A protein surface that mixes exposed hydrophobic side chains with carboxylates poses a double problem. A binder must cover the nonpolar groups closely, yet give a partner to any charged or backbone group it takes away from water. The target here, a bacterial DUF1851 domain-containing protein, offers such a surface, and the binder is a 125-residue nanobody.

Target sequence: MSGSTTLLIEIGQSWGWTGIAPVQVVKENPFGNLLAQDTNGKYWRLCPEEVSCEIIAESKLELDLLFEDRSFLDDWYMTPLVSLAEDLCGPLPKNRKYHPRVPVVLCGDYGGSNLVTVDQIDQLRFSGDIGRQIKDLPDGSEIELKVVE

Starting nanobody: QVQLVESGGGSVQAGGSLRLSCVASGDTSSIFRVGWFRQAPGKEREGVAALLTRNGVTYYADSVKGRFTVSLDNAKNTVYLQMNSLKPEDTALYYCAARARRALGAPIELYNYYWGQGTQVTVSA

Modelled complex:
């Protein structure tokens, strides 16, 4: 419960440039993906490894239909990738998430030396900063990644 | 569907330069990232450079920063990799790759990657 309030605050601070105004985190996965409801009752998927934050359902009904779809469930739970991450990094400690150091959107791998665990709040800060850079940098700029532990 | 065809590989001496090309055909309208990967014998494939198509933002692996430049010519549907100051450790099969937007509900392992067949780069000492 207390972690949920901290999580909402951090989503707003690190990812608010996307227009998300979260009021509730509904679900999360081991790679730190978050399913959040906004102030307008819409549902967003925040995906740190893809550096994306997009509306995926306009209503609870639409969200419920997505969670009845097997392809969506496979995508959400990421079971083969979680199994790989457990093999590489061990079971996930409390408050940490599996994290590709180089985001997958920028050619990072879900495995190998690119895969680590990171504090959940730090992951949101790091990935939100990358997304803000991509949005705010002049066209044609080279992005600089922060080093994570 | 999208097809990618690489060219421009070859053999050079250390310190030399090569320019790889990757021509894209088919429906490229949903491609949001293009990039280059490489795989040396006995090693896992690694990402080398990426370019986001919306605004041209680029990323480079540390091992190639300052030496390689990725670029996109939209008029020709061609992605380039200019490789300067080549080193023997750059020897690898180089692949062009493109990512399409993931359809809602698509499995992660089916996130619409397209790959070329690869072009060999060999750098002799």
């Amino acid at each position: 419960m207390s972690g949920s309030t901290t999580l909402l605050i951090e989503i707003g601070q690190s990812w608010g440039w996307t227009g998300i105004a979260p009021v509730q985190v509904v679900k999360e996965n081991p790679f730190g993906n978050l399913l959040a409801q906004d102030t307008n009752g819409k549902y967003w998927r925040l995906c740190p490894e893809e550096v994306s934050c997009e509306i995926i359902a306009e209503s609870k009904l639409e969200l419920d239909l997505l969670f009845e779809d097997r392809s969506f469930l496979d995508d959400w739970y990421m079971t083969p990738l979680v199994s790989l991450a457990e093999d590489l990094c061990g079971p996930l400690p409390k408050n940490r998430k599996y994290h590709p150091r180089v985001p997958v959107v920028l050619c990072g791998d879900y495995g190998g030396s690119n895969l680590v665990t990171v504090d959940q709040i730090d992951q949101l800060r790091f990935s939100g900063d990358i997304g803000r850079q991509i949005k705010d940098l002049p066209d044609g700029s080279e992005i600089e990644l922060k080093v994570v532990e | 569907q999208v097809q990618l065809v690489e060219s421009g590989g070859g053999s050079v001496q250390a310190g030399g330069s090569l320019r790889l090309s990757c021509v894209a055909s088919g429906d490229t309208s949903s491609i949001f990232r293009v990039g280059w990967f490489r795989q040396a014998p006995g090693k896992e494939r690694e990402g080398v450079a990426a370019l986001l198509t919306r605004n041209g933002v680029t990323y480079y692996a540390d091992s190639v920063k300052g030496r390689f430049t990725v670029s996109l010519d939209n008029a020709k549907n061609t992605v380039y990799l200019q490789m300067n100051s080549l080193k023997p450790e750059d020897t690898a099969l180089y692949y062009c790759a493109a990512r399409a937007r993931r359809a809602l509900g698509a499995p992660i392992e089916l996130y619409n990657y397209y790959w070329g067949q690869g072009t060999q780069v060999t750098v002799s000492a």

Numbering runs sequentially along each chain and follows no antibody scheme. All structures here are computed, as is every judgment of whether a mutation strengthens, weakens or maintains binding; nothing is measured.

In the starting model, binder CDR2 lies along target residues 140 to 143, pairing backbone with backbone, while its side chains reach a hydrophobic patch around target Leu106. CDR3 covers the region around target Asp75. Each step mutates the reference, the best design so far, and is compared with it. Mutations always refer to the binder.

Step 1, p.Leu52Tyr/p.Leu104Trp, ranks far worse than the starting design. In the reference, CDR2 Leu52 packs against target Leu106 and Ile134, and CDR3 Leu104 against target Ile56. The variant has no reliable pose, so its contacts cannot be read. Aromatic rings may be too bulky where leucines fit, but either mutation could be responsible.

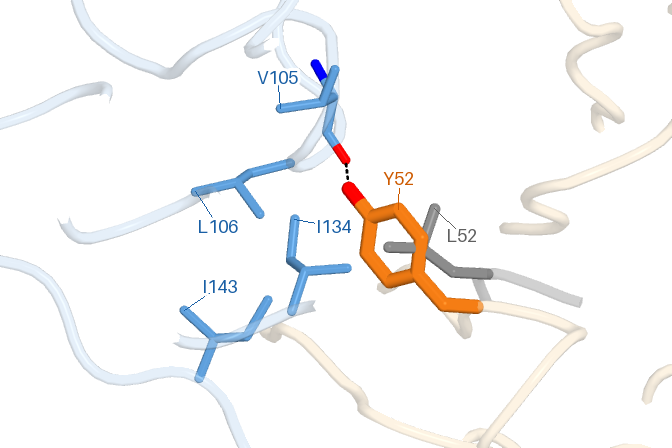
Binder p.Leu52Tyr near target Val105, Leu106, Ile134 and Ile143, with the old side chain gray, the new one orange and target residues blue. Each close-up shows one of several predicted models, with close polar atoms joined by dashes; a bond that most other predictions lack is treated as absent in the text.

Step 2 introduces p.Tyr59Ala/p.Ile108Leu/p.Tyr113Phe, and predicted binding is much weaker. CDR2 Tyr59 normally covers target Val102, Leu106, Ile143 and Leu145. In CDR3, Ile108 meets target Asp75, Met78 and Leu81, while Tyr113 only grazes target Val104. No convincing complex emerges. Removing a ring from a hydrophobic patch is the most drastic change, making Ala59 the natural, though unproven, suspect.

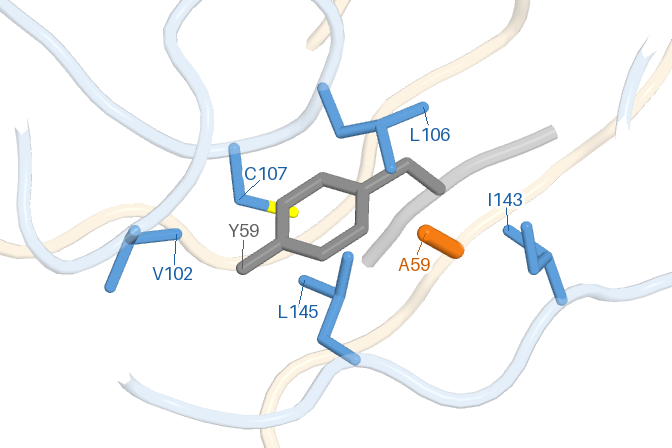
Binder p.Tyr59Ala beside target Val102, Leu106, Ile143 and Leu145.

In step 3, p.Leu52Phe/p.Asn55Gln/p.Tyr59Asp is far inferior by the score. All three positions lie in CDR2, where the original Asn55 hydrogen-bonds to the backbone of target Ile134 and pairs its own backbone with target Gly140. The variant cannot be placed with confidence. Asp59 would bring a carboxylate against hydrocarbon, a likely desolvation cost, although the other mutations may contribute.

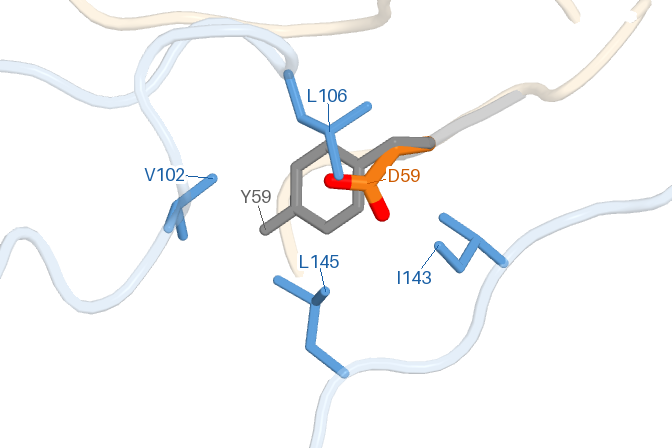
Binder p.Tyr59Asp, laid onto the earlier design's pose, with target Val102, Leu106, Ile143 and Leu145.

Step 4, p.Phe32Gln/p.Arg33Ser, ranks better and becomes the reference. In CDR1, Gln32 packs on target Val105 as phenylalanine did. Arg33 only skimmed target Val104, Val105 and Cys107, whereas Ser33 hydrogen-bonds to the Val105 backbone. Binder Arg102 also gains a salt bridge to target Glu49 and packing on Glu50. A small polar residue plausibly suits this exposed backbone, but the two mutations are not tested apart.

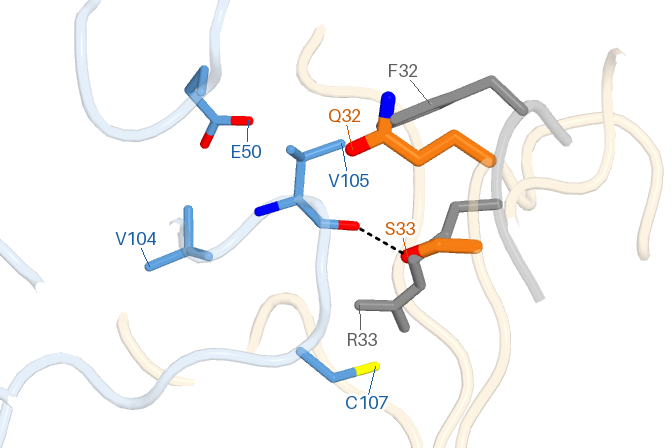
Binder p.Phe32Gln/p.Arg33Ser with target Glu50, Val104, Val105 and Cys107.

With p.Ser33Pro/p.Leu104Asp in step 5, predicted binding becomes far weaker, and the model settles on no dependable pose. Proline has neither a hydroxyl nor an amide hydrogen to offer the target Val105 backbone. Aspartate replaces the leucine resting on target Ile56 with a negative charge, close to an already acidic region. Either could explain the loss.

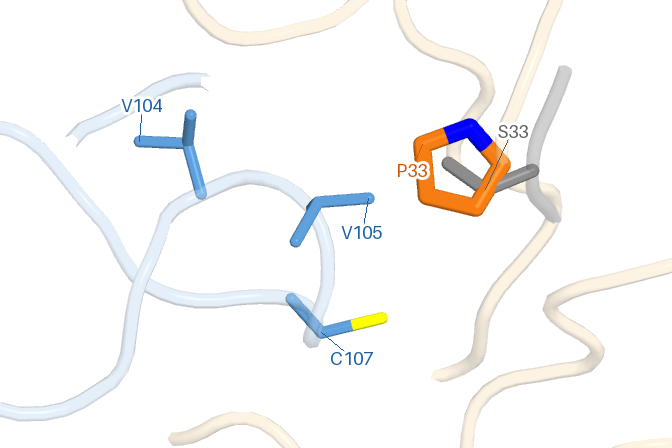
Binder p.Ser33Pro next to target Val104, Val105 and Cys107.

Step 6 combines p.Gln32Tyr/p.Thr58His/p.Tyr59Ile/p.Gly105Gln and ranks far worse. In the reference, Gln32 touches target Val105, Thr58 pairs its backbone with target Ser141 and Ile143, Tyr59 covers the hydrophobic patch, and CDR3 Gly105 brushes target Phe72. With four changes and no trustworthy pose, the cause stays open. Isoleucine is hydrophobic, but it may not reproduce the reach of a flat ring.

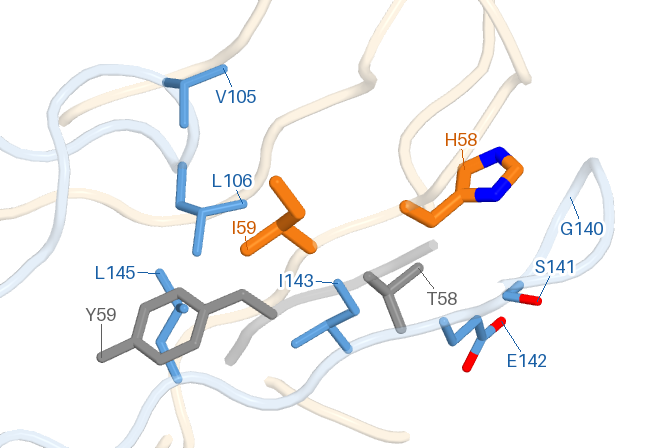
Binder p.Thr58His/p.Tyr59Ile with target Leu106, Ser141, Glu142, Ile143 and Leu145.

Step 7, p.Leu52Trp/p.Gly105Ser, is greatly inferior by the score. Leu52 packs on target Val105, Leu106 and Ile134; Trp52 keeps Val105 and Ile134 but loses Leu106. Ser105 trades a faint contact with target Phe72 for an equally faint one with Ser71. The indole may fit the patch poorly despite its larger surface, and serine may restrict a backbone shape that glycine allows.

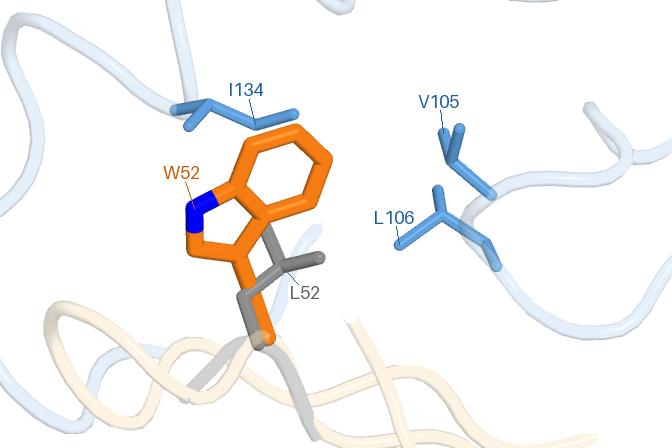
Binder p.Leu52Trp against target Val105, Leu106 and Ile134.

Step 8 brings p.Val57Ile/p.Ala106Thr/p.Ile108Pro, and predicted binding is stronger, so all three are carried forward. CDR2 Ile57 adds target Ser141 to valine's contact with Ile143. CDR3 Thr106 lightly touches target Asp75, where alanine had no steady partner. Ile108 packs only on Asp75 in the outgoing reference, but Pro108 also reaches target Met78, Leu81 and Tyr110.

Nearby, binder Gly105 gains a backbone hydrogen bond to Asp75, Leu104 meets target Phe72 and Pro107 meets target Asp74, while Arg102 gives up its Glu49 salt bridge and Glu50 packing. The pattern suggests that CDR3 is reseated, perhaps stiffened by proline, but no mutation can be credited alone.

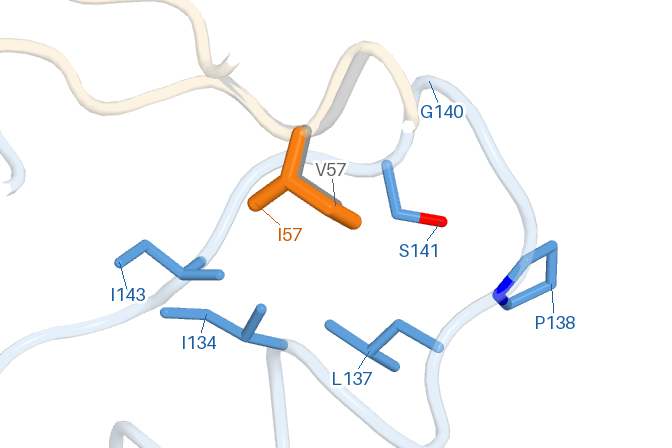
Binder p.Val57Ile near target Ile134, Leu137, Ser141 and Ile143.

In step 9, p.Leu52Trp/p.Tyr59Arg/p.Tyr113Phe ranks far worse and yields no credible pose. Both CDR2 residues on the hydrophobic patch change, one gaining bulk and the other a charge. Tyr113, which now packs on target Cys107 and hydrogen-bonds to the Gly108 backbone, loses its hydroxyl. Each change is a plausible liability.

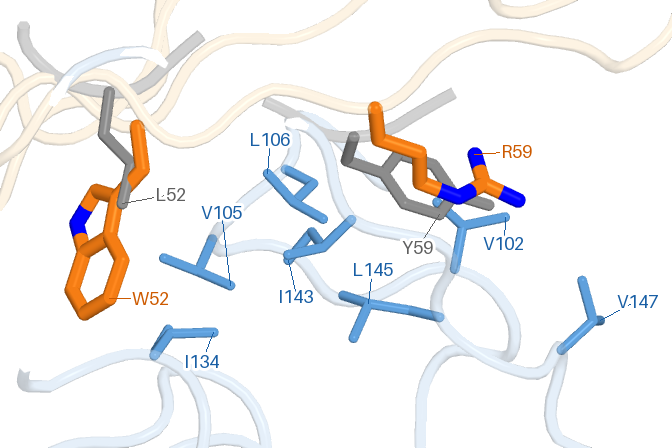
Binder p.Leu52Trp/p.Tyr59Arg with target Val102, Leu106, Ile134, Ile143 and Leu145.

Step 10, p.Gly56Ser/p.Ala103Pro, leaves predicted binding essentially unchanged, and the reference stands. Before and after, CDR2 position 56 only skirts target Gly140 and Ser141, and CDR3 position 103 is at the fringe of target Asp75. Such peripheral positions appear to tolerate small substitutions.

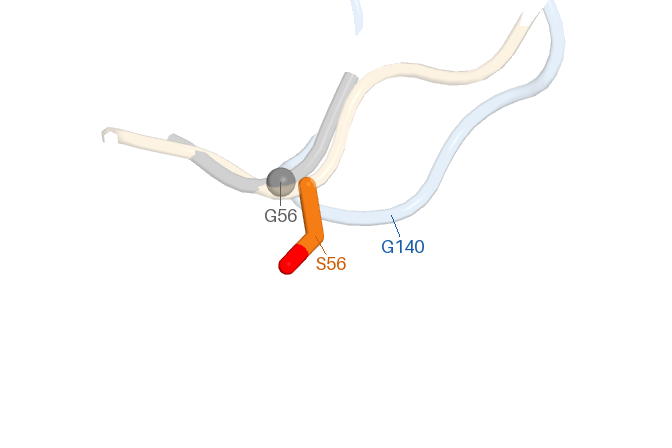
Binder p.Gly56Ser beside target Gly140.

Step 11, p.Gly56Ser/p.Ala100Leu/p.Ala103Pro/p.Tyr113Asn, is superior by the score and becomes the reference. Ser56 remains peripheral, and neither Leu100 nor Pro103 holds a steady target contact. Asn113 replaces tyrosine's Cys107 packing and Gly108 bond with hydrogen bonds to the target Cys107 backbone and to Asp109. Binder Arg99 gains a bond to the target Val104 backbone and packs on Cys107. Lost are the contacts of binder Ala50 with Cys107, Asn55 with Ile134 and Leu104 with Phe72.

Since Ser56 and Pro103 were neutral together, the gain probably involves Leu100 or Asn113. The asparagine amide, able to donate and accept hydrogen bonds, offers the visible explanation, but Leu100 could act indirectly through loop shape.

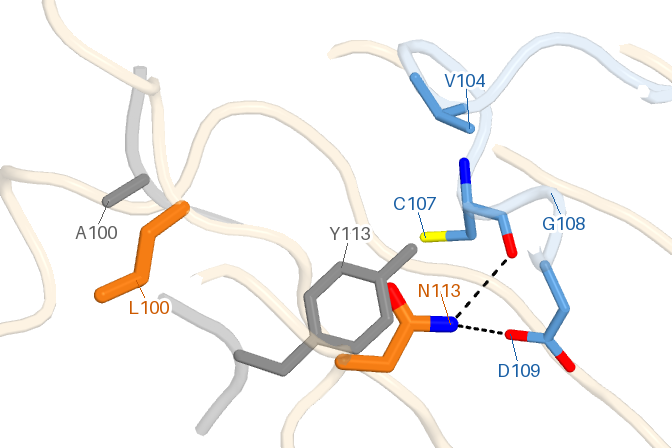
Binder p.Ala100Leu/p.Tyr113Asn with target Val104, Cys107, Gly108 and Asp109.

Step 12, p.Arg99Phe/p.Arg102Lys, ranks worse. Phe99 packs on target Glu50, Val104 and Val105 but cannot make arginine's hydrogen bond to the Val104 backbone. Arg102 bridges target Glu50 and Asp75, despite the like charge of nearby target Arg45, whereas Lys102 finds no steady partner. Binder Asn113 also loses its Cys107 bond. New packing elsewhere does not compensate, which suggests that the reach and hydrogen bonding of guanidinium matter beyond charge alone.

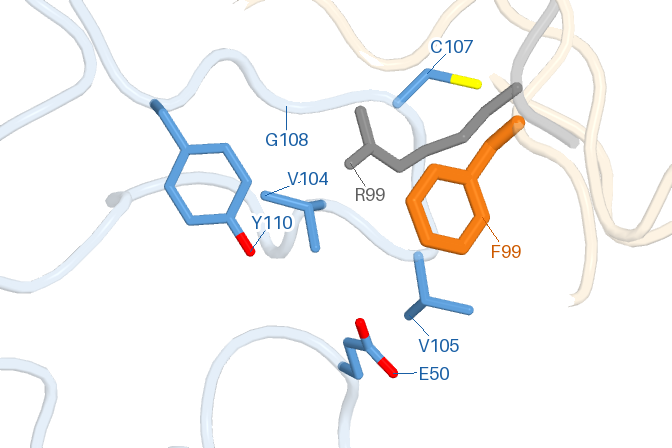
Binder p.Arg99Phe with target Glu50, Val104, Val105 and Cys107.

Predicted binding is weaker in step 13, with p.Gly35Asn/p.Gly105Leu/p.Pro108Arg. CDR1 Asn35 packs on target Cys107 and bonds to its backbone, where glycine hardly touched. Leu105 gains target Phe72 and keeps glycine's backbone bond to Ser71, but loses the one to Asp75. Arg108 leaves target Leu81, forms salt bridges to Glu49, Glu50 and Asp75, and approaches target Arg45. Binder Leu104 loses target Ile56.

The many new contacts do not explain this result. Desolvation, repulsion and the loss of proline's rigidity may outweigh them.

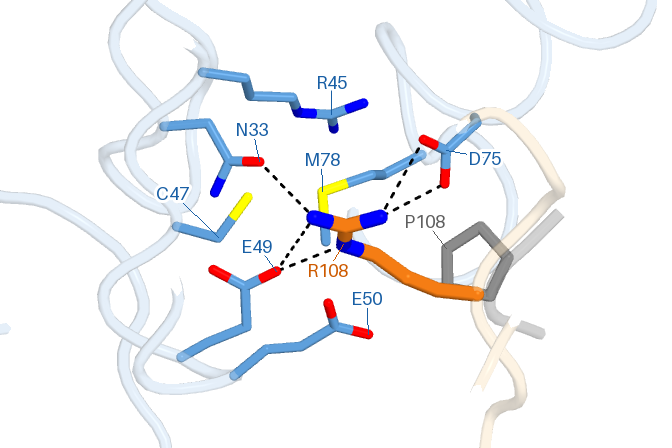
Binder p.Pro108Arg among target Arg45, Glu49, Glu50, Asp75 and Met78.

Step 14, p.Ile57Thr/p.Tyr59His/p.Leu104Pro/p.Asn113Lys, ranks about level with the reference and is not adopted. Thr57 keeps target Ile143 but loses Ser141. His59 packs on target Val102 and Leu145, just as tyrosine does in this reference, suggesting that another flat ring can serve. Pro104 leaves target Ile56 and grazes Asp75. Lys113 retains the bond to the target Cys107 backbone and forms a salt bridge with Asp109. Binder Ser33 gains contacts while Leu52 loses some, so gains and losses may cancel.

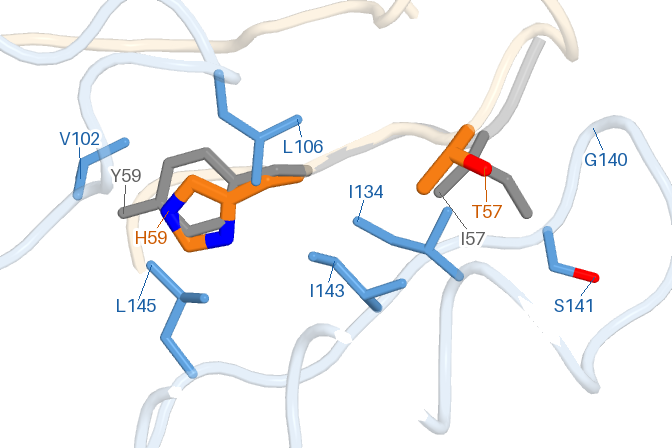
Binder p.Ile57Thr/p.Tyr59His with target Val102, Ser141, Ile143 and Leu145.

In step 15, p.Leu52Asp/p.Gly105Glu is far inferior by the score. Asp52 loses target Ile134 and scarcely reaches Val105 and Leu106. Glu105 makes no steady contact, forfeiting glycine's backbone bonds to target Ser71 and Asp75, and binder Glu109 comes off target Leu81. Both carboxylates seem misplaced, one facing hydrocarbon and the other an acidic surface.

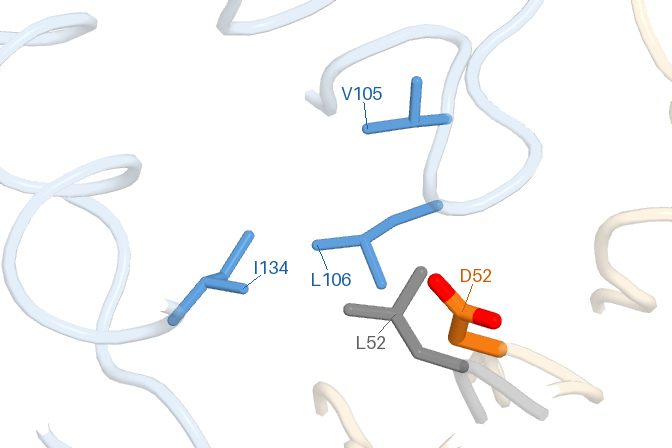
Binder p.Leu52Asp near target Val105, Leu106 and Ile134.

Step 16, p.Ser33Asp/p.Pro108Val, ranks far worse. Asp33 packs on target Val105 and Cys107, and its backbone partner shifts from Val105 to Cys107, while binder Asn113 loses its own bond to Cys107. Val108 keeps target Leu81 and gains Tyr110 but loses Asp75 and Met78. A partly buried charge or a less constrained CDR3 could account for the drop.

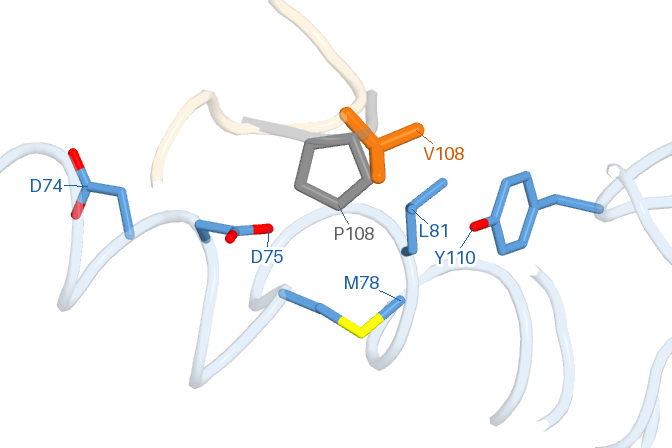
Binder p.Pro108Val with target Asp75, Met78, Leu81 and Tyr110.

The best design is therefore the one from step 11, which also carries the mutations of steps 4 and 8. It ranks far better than the start, and its interface is modelled with confidence.

Final nanobody: QVQLVESGGGSVQAGGSLRLSCVASGDTSSIQSVGWFRQAPGKEREGVAALLTRNSITYYADSVKGRFTVSLDNAKNTVYLQMNSLKPEDTALYYCAARLRRPLGTPPELYNNYWGQGTQVTVSA

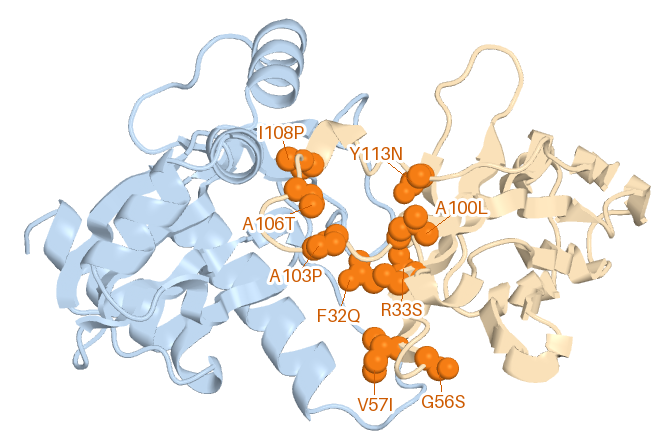
The whole final complex, with the target pale blue, the binder pale orange and side chains that differ from the start as orange spheres.

What this target wants must be inferred from mutations made in groups. On its hydrophobic patch, the predictions favor leucine at binder position 52, against target Val105, Leu106 and Ile134, and a flat ring at 59, tyrosine or possibly histidine, against Val102 and Leu145. Beside them, binder Ile57 and Thr58 lie along target Ser141 and Ile143, with Thr58 supplying backbone pairing.

Along target residues 104 to 109, the predictions favor hydrogen-bonding side chains: serine at binder 33, arginine at 99, and asparagine or perhaps lysine at 113. Around target Asp75, they favor binder Arg102 for salt bridges, Gly105 for a close backbone approach, and Pro108 for packing on Met78 and Leu81.

The changes to avoid are those found in poorly ranked designs: aromatic bulk at binder 52, charged or non-ring residues at 59, any of the tested side chains at 105, and new carboxylates at 33, 52 or 104. Throughout, the predictions favor close fit and satisfied backbone groups over simply adding size or salt bridges.